# Side-chain replacements in a nanobody against a PadR family regulator

The target is a PadR family transcriptional regulator from the DPANN group.

Target sequence: MANKRGRVVGSLIRDNVVELLYFMEKSHAYEIAKTYKKVFGPISIRSVYYNLKKGQELGIFEVKEIQKVEGNFSWGSTAQRICYGLTDKAEPKINPKLKDIITKARSN

Starting nanobody, numbered sequentially along the chain: DVQLQESGGGLVQAGGSLRLSCAASGSISSFIEVGWWRQAPGKEREFVARIIDGGPPDLADSVKGRFTISIDSAENTLALQMNRLKPEDTAVYYCFAIGDLLYWGQGTQVTVSS

A model of the two together, with the target as the first chain:
Amino acid sequence: MANKRGRVVGSLIRDNVVELLYFMEKSHAYEIAKTYKKVFGPISIRSVYYNLKKGQELGIFEVKEIQKVEGNFSWGSTAQRICYGLTDKAEPKINPKLKDIITKARSN
Amino acid sequence: DVQLQESGGGLVQAGGSLRLSCAASGSISSFIEVGWWRQAPGKEREFVARIIDGGPPDLADSVKGRFTISIDSAENTLALQMNRLKPEDTAVYYCFAIGDLLYWGQGTQVTVSS
Repeated sequence: MANKRGRVVGSLIRDNVVELLYFMEKSHAYEIAKTYKKVFGPISIRSVYYNLKKGQELGIFEVKEIQKVEGNFSWGSTAQRICYGLTDKAEPKINPKLKDIITKARSN
Repeated sequence: DVQLQESGGGLVQAGGSLRLSCAASGSISSFIEVGWWRQAPGKEREFVARIIDGGPPDLADSVKGRFTISIDSAENTLALQMNRLKPEDTAVYYCFAIGDLLYWGQGTQVTVSS
């Protein structure tokens, strides 16, 4: 059972991730964390991942794409990049001040 | 590169037990999430069990009370203990780990005969 304080904190972070995904359209957890740090301040990849999973349970995020990653994988092992995006149930605030900031943060 | 290798699959009679292991080339405890999915012939891949960030296990309803997932830090392995196996547990079982990417093992076949 999730900690009630954790759910409150996750909701705040999750709202920020909603804004990022609105402007980025789709992205994977690593890029989301990197962009989040530039726009909103410090965050761990684990916190981003937790909020993506919770948002999937709530129906506001969904997997948009799964990309196979080429590399030297033995034993038939494979790797994938999971790209997340918003569903129709997401309610982004669409803060226009963030559009340019997110676009620049993503590019650099 | 992260490599995952499953072992412990095989043929077992209904009601029996199997223990699957997943060895990782990196520290299993360093991944954000580790766990198991399975795929029966002609069916979509099904979630079985996971551990997120060292927290309590999360198991699919269909296996709760029968399966146990754990990390053995000393052996650097992820284990899935499967008890009271049923024919519907027959599937290829895949170990997965999430870090910078989602990594999958090659899968190990589990066959439960009636």

All structures and outcomes here are computed rather than measured, and real binding may differ.

## 1. Asp53→Ile + Leu101→Phe

This pair ranks lower than the starting design. At the start, the binder's Asp53 in CDR2 forms a salt bridge with target Arg46, while Leu101 in CDR3 rests against target Val69, Ala79 and Arg81. The variant cannot be placed reliably on the target, perhaps because of the lost charge, the bulkier ring or both.

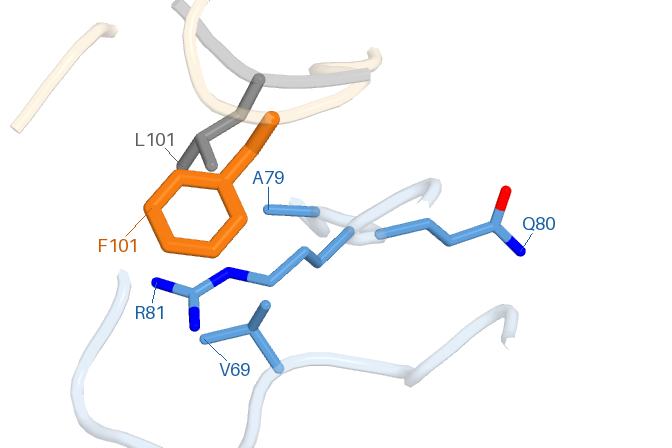
Leu101→Phe, with the old side chain in gray, the new one in orange and target Val69, Ala79, Gln80 and Arg81 in blue. Each close-up shows one of several predicted models, with close polar atoms joined by dashes; the text goes by what most predictions agree on, which may be fewer bonds.

## 2. Ser30→Tyr + Leu102→Ile

Predicted binding is weaker than at the start. Ser30 in CDR1 originally makes a backbone hydrogen bond to target Arg46. Leu102 in CDR3 pairs its backbone with that of target Gln80 and lies against Gln80 and Ile82. No dependable complex emerges, so the effects of the large tyrosine and the β-branched isoleucine cannot be separated.

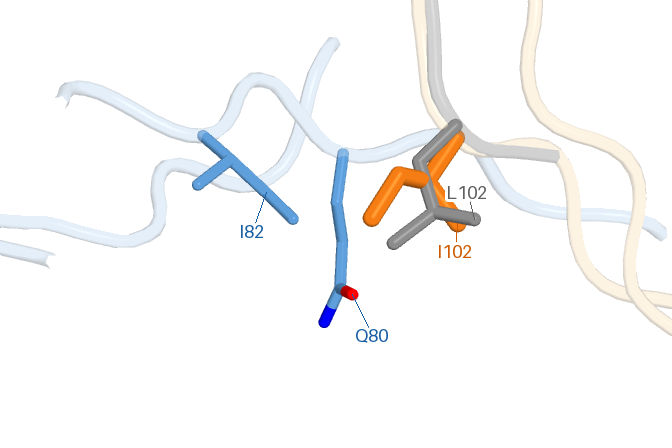
Leu102→Ile beside target Gln80 and Ile82.

## 3. Ser29→Val + Ile98→Leu

The ranking is essentially unchanged, and the starting design stays. Position 29 in CDR1 only grazes target Arg46 with either side chain. In CDR3, Leu98 meets target Tyr49 as isoleucine does, suggesting that this ring accepts more than one aliphatic shape.

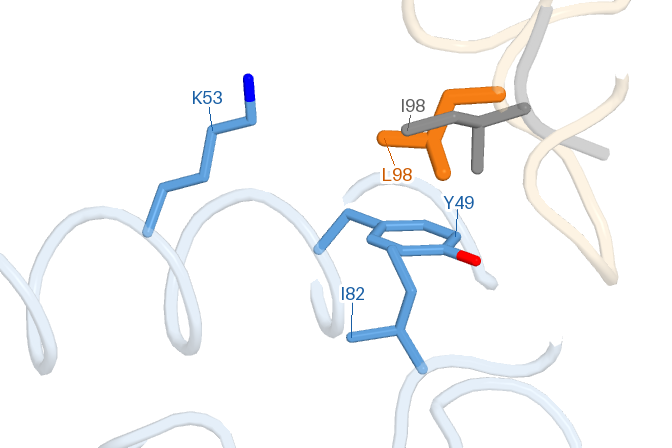
Ile98→Leu with target Tyr49, Lys53 and Ile82.

## 4. Ile32→Leu + Gly99→Met

This step brings a predicted gain, and both replacements are carried forward in the best design so far. Leu32 in CDR1 keeps isoleucine's target partners, Ile45, Arg46 and Tyr49. Met99 in CDR3 brushes target Tyr30, whereas glycine has no steady contact, and the binder's Ser29 gains a backbone hydrogen bond to target Arg46. Leucine may fit this largely nonpolar patch better, or replacing glycine may steady CDR3, but neither replacement is tested alone.

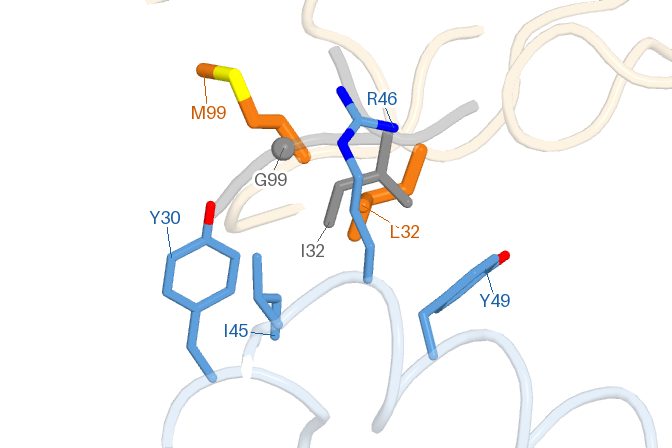
Ile32→Leu + Gly99→Met with target Tyr30, Ile45, Arg46 and Tyr49.

## 5. Ser30→Arg + Leu101→Ile

The variant ranks worse than the best design so far. The binder's Arg30 loses serine's backbone hydrogen bond to target Arg46 and brings a like charge near it. Ile101 keeps leucine's contacts with target Val69, Ala79, Gln80 and Arg81, but framework Gln3 loses contact with target Trp75. The lost contacts and charge repulsion are all plausible costs.

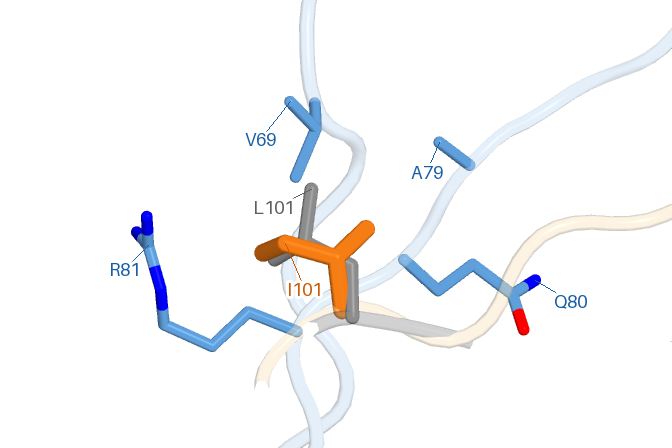
Leu101→Ile against target Val69, Ala79, Gln80 and Arg81.

## 6. Leu101→Phe + Tyr103→Arg

A large predicted loss follows. Phe101 reaches the same target residues as leucine. However, Tyr103 in CDR3 lies against target Phe73 and Ala79, while arginine only skims Phe73. Framework Leu4 also loses its backbone hydrogen bond to target Ser77. A flexible, charged side chain probably suits this nonpolar surface less than a ring does, although Phe101 may contribute.

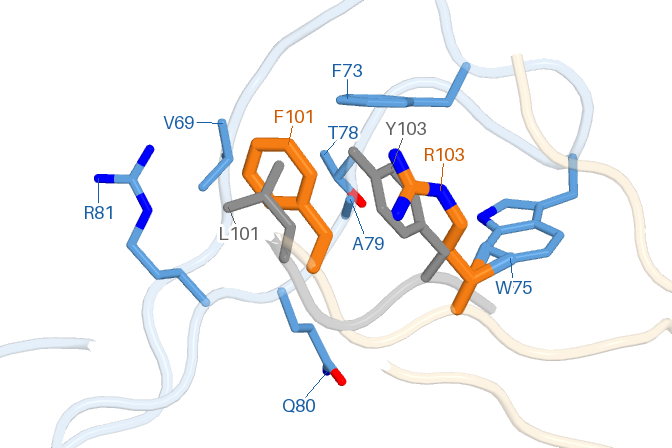
Leu101→Phe + Tyr103→Arg among target Val69, Phe73, Trp75, Thr78, Ala79, Gln80 and Arg81.

## 7. Met99→Ile + Asp100→Phe

This variant is expected to be a much weaker binder. In the best design so far, both CDR3 residues meet target Tyr30, Asp100 closely and Met99 marginally. With the replacements, the binding position becomes uncertain. Adjacent branched and aromatic side chains may disturb the loop's shape.

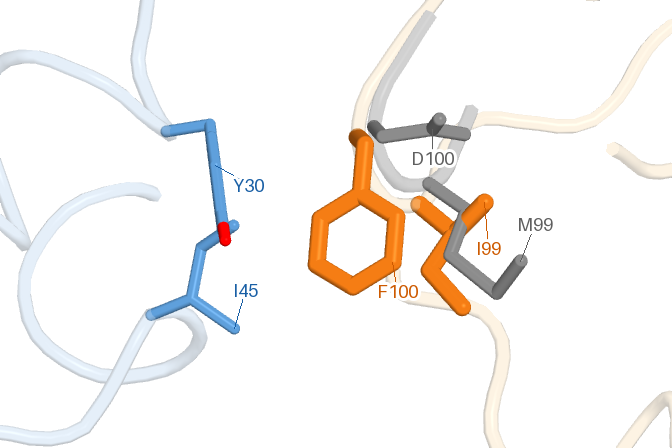
Met99→Ile + Asp100→Phe near target Tyr30 and Ile45.

## 8. Ile52→Ala + Asp100→Phe

The pair ranks lower. Alanine gives up the faint contacts of CDR2 Ile52 with target Tyr49 and Lys53. Phe100 keeps contact with target Tyr30 and also reaches Ile45, which the binder's Leu32 no longer touches. Binder Ser29 and Phe31 lose their backbone hydrogen bonds to target Arg46. The new ring may be gaining its contact at the expense of CDR1.

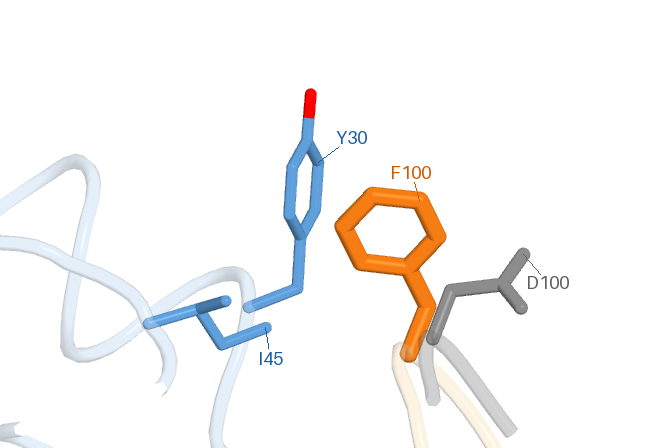
Asp100→Phe beside target Tyr30 and Ile45.

## 9. Leu32→Trp + Leu101→Arg

Predicted binding is far weaker. The two binder leucines occupy separate target patches, Leu32 at Ile45, Arg46 and Tyr49, and Leu101 at Val69 and Ala79 through Arg81. The variant has no reliable bound arrangement. Tryptophan may be too large for the first patch, and arginine may be repelled by target Arg81 in the second.

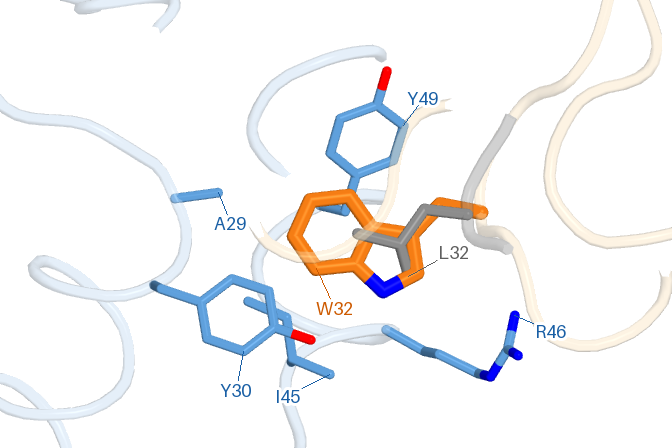
Leu32→Trp laid onto the earlier design's pose, with target Ala29, Tyr30, Ile45, Arg46 and Tyr49.

## 10. Leu32→Pro + Asp100→Gly

These replacements rank far worse. They remove the side chains that cover target Ile45, Arg46, Tyr49 and Tyr30, and the complex is no longer predicted with confidence. Proline restricts the backbone and glycine loosens it, so either loop could also change shape.

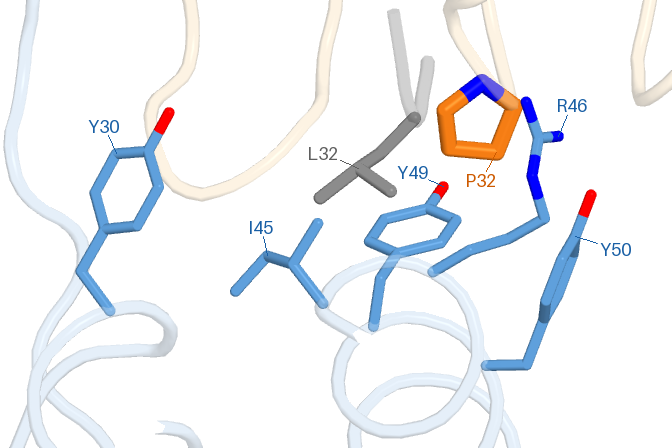
Leu32→Pro with target Tyr30, Ile45, Arg46, Tyr49 and Tyr50.

## 11. Phe31→Trp + Leu32→Asn

The result is a large predicted loss. Before the change, Phe31 in CDR1 makes a backbone hydrogen bond to target Arg46; afterward, no contacts can be assigned reliably. Polar asparagine is probably a poor substitute for leucine against target Ile45 and Tyr49, though the larger neighboring ring may matter too.

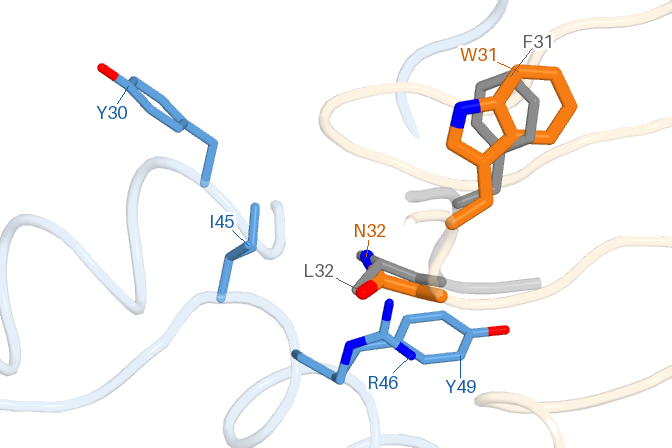
Phe31→Trp + Leu32→Asn near target Tyr30, Ile45, Arg46 and Tyr49.

## 12. Arg50→Tyr + Leu102→Ser

This design ranks much lower. Arg50 in CDR2 sits near the like charge of target Lys53, so tyrosine could relieve some repulsion. Serine, however, removes most of the side chain lying on target Gln80 and Ile82. The predicted complex is too uncertain to show which change matters.

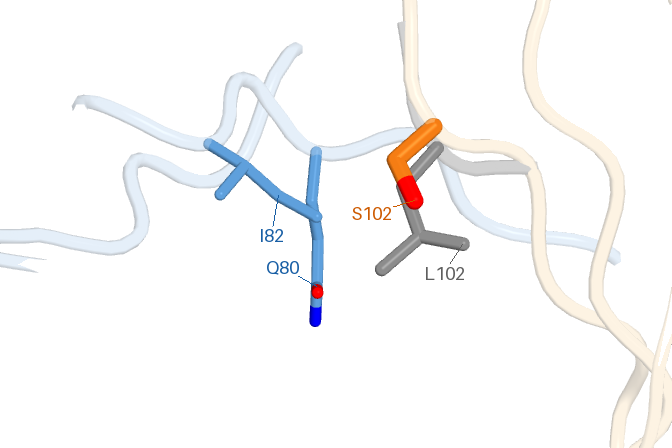
Leu102→Ser next to target Gln80 and Ile82.

## 13. Ile98→Val + Leu101→Gln

A weaker binder is expected. Val98 preserves the contact with target Tyr49, but Gln101 retains only target Val69 and loses Ala79, Gln80 and Arg81. This shrunken contact makes the polar glutamine the likelier cause.

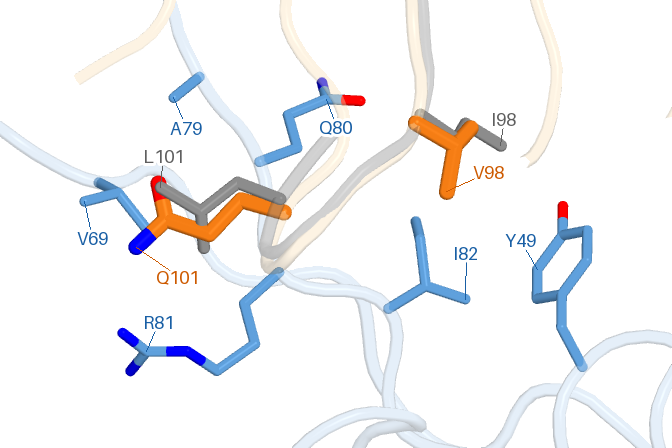
Ile98→Val + Leu101→Gln with target Tyr49, Val69, Ala79, Gln80, Arg81 and Ile82.

## 14. Glu33→Asp + Asp53→Leu

Predicted binding is about the same, so the design from step 4 stays. In CDR1, the shorter Asp33 still hydrogen-bonds to target Tyr49 but loses glutamate's salt bridge to target Lys53. Leu53 trades the salt bridge with target Arg46 for a backbone hydrogen bond and adds contacts with target Tyr49 and Tyr50. Binder Ile52 settles against target Tyr49, while binder Ser29 and Phe31 lose their bonds to Arg46. Added nonpolar contact appears to offset the lost polar interactions.

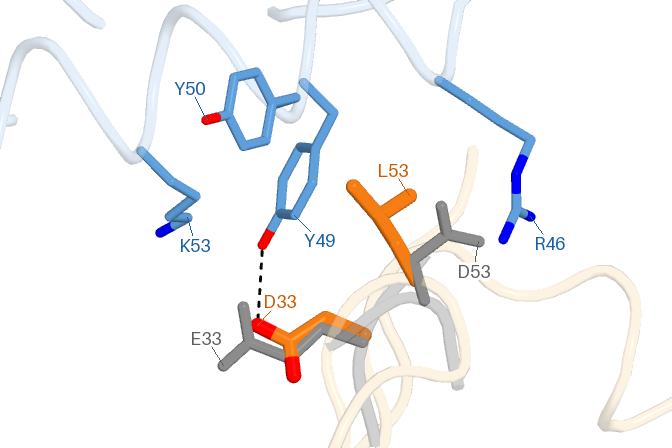
Glu33→Asp + Asp53→Leu beside target Arg46, Tyr49, Tyr50 and Lys53.

## 15. Leu32→Ile + Leu102→Ser

The combination ranks far worse. Ile32 touches the same target residues as leucine. Ser102 keeps the backbone pairing with target Gln80 but no longer nestles against Gln80 and Ile82. Elsewhere, binder Glu33 loses its packing with target Tyr49 and its salt bridge to Lys53, and binder Ser29 loses its bond to Arg46. New contacts with target Tyr50 and Ser77 evidently do not compensate.

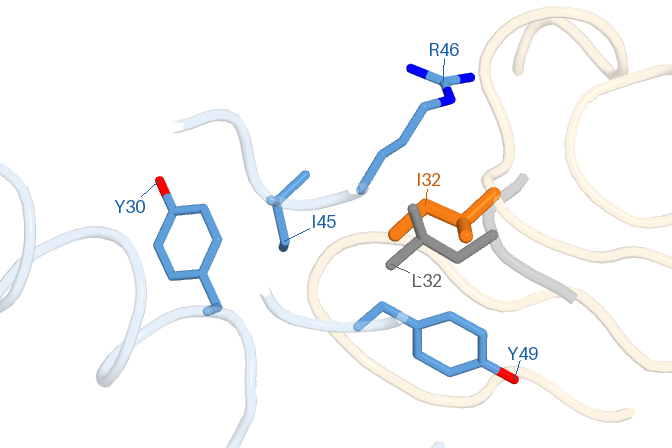
Leu32→Ile among target Tyr30, Ile45, Arg46 and Tyr49.

## 16. Ile98→Val + Leu102→Asp

Predicted binding is stronger, and this becomes the best design so far. Val98 stays against target Tyr49. Asp102 keeps leucine's backbone pairing and its contacts with target Gln80 and Ile82, and adds hydrogen bonds to target His28 and the backbone of Ile82. Binder Ser25 and Ile52 gain contacts with target Trp75 and Tyr49, respectively, although CDR1 loses two backbone bonds to Arg46 and its salt bridge to Lys53.

Because Val98 also appears in the lower-ranking step 13, aspartate is the likelier source of the gain. Its carboxylate can accept hydrogen bonds that leucine's side chain cannot.

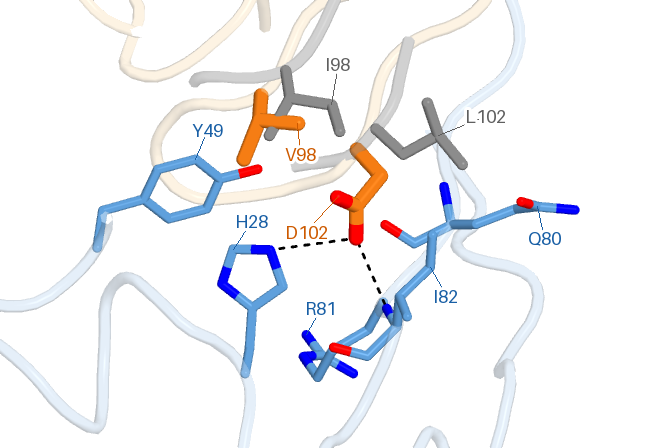
Ile98→Val + Leu102→Asp with target His28, Tyr49, Gln80, Arg81 and Ile82.

## 17. Asp100→Tyr + Asp102→Ser

Against the design from step 16, this is a large predicted loss. Tyr100 still meets target Tyr30 but lacks Asp100's backbone hydrogen bond to target His28. Ser102 keeps the pairing with target Gln80 and touches Ile82, yet loses the bonds to His28 and the Ile82 backbone. Losing both links to His28 may explain the decline, as may removing two negative charges near a target rich in basic residues.

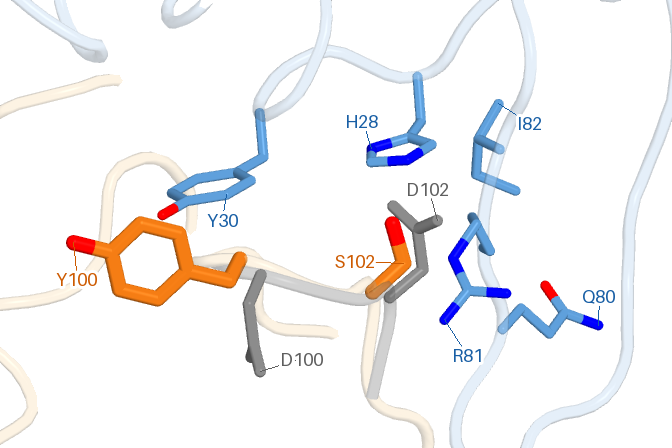
Asp100→Tyr + Asp102→Ser near target His28, Tyr30, Gln80, Arg81 and Ile82.

## What the target asks of a binder

The best design overall comes from step 16 and carries Ile32→Leu + Ile98→Val + Gly99→Met + Leu102→Asp. It ranks far higher than the start, and its interface is predicted with moderate confidence.

Final sequence: DVQLQESGGGLVQAGGSLRLSCAASGSISSFLEVGWWRQAPGKEREFVARIIDGGPPDLADSVKGRFTISIDSAENTLALQMNRLKPEDTAVYYCFAVMDLDYWGQGTQVTVSS

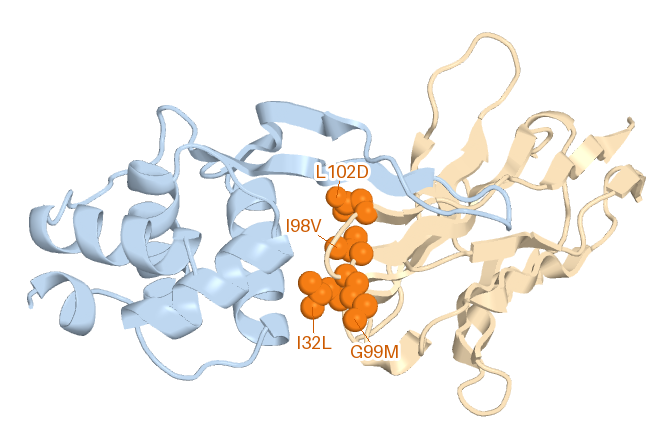
The final complex, with the target in pale blue, the binder in pale orange and the side chains that differ from the start as orange spheres.

The predictions favor a binder that pairs its backbone with a target strand, through Asp102 to Gln80 and Trp104 to Thr78. Alongside, they favor leucine at 101 against target Val69 and Arg81, and tyrosine at 103 against target Phe73 and Ala79. Aspartate is preferred at 100 and 102, where the binder hydrogen-bonds to target His28. The unaltered N-terminal framework adds contacts along the target loop from Asn72 to Ser77.

On the target helix, the predictions favor leucine at binder position 32, an acidic hydrogen-bond partner for Tyr49 at 33 and an aliphatic residue at 98. Binder position 53 appears to accept either a salt bridge with target Arg46 or broader nonpolar contact.

Because replacements come in pairs, individual penalties remain uncertain. The predictions nevertheless disfavor designs with tryptophan, proline or asparagine at 32, an aromatic residue or glycine at 100, any tested substitute for Leu101, serine at 102 or arginine at 103.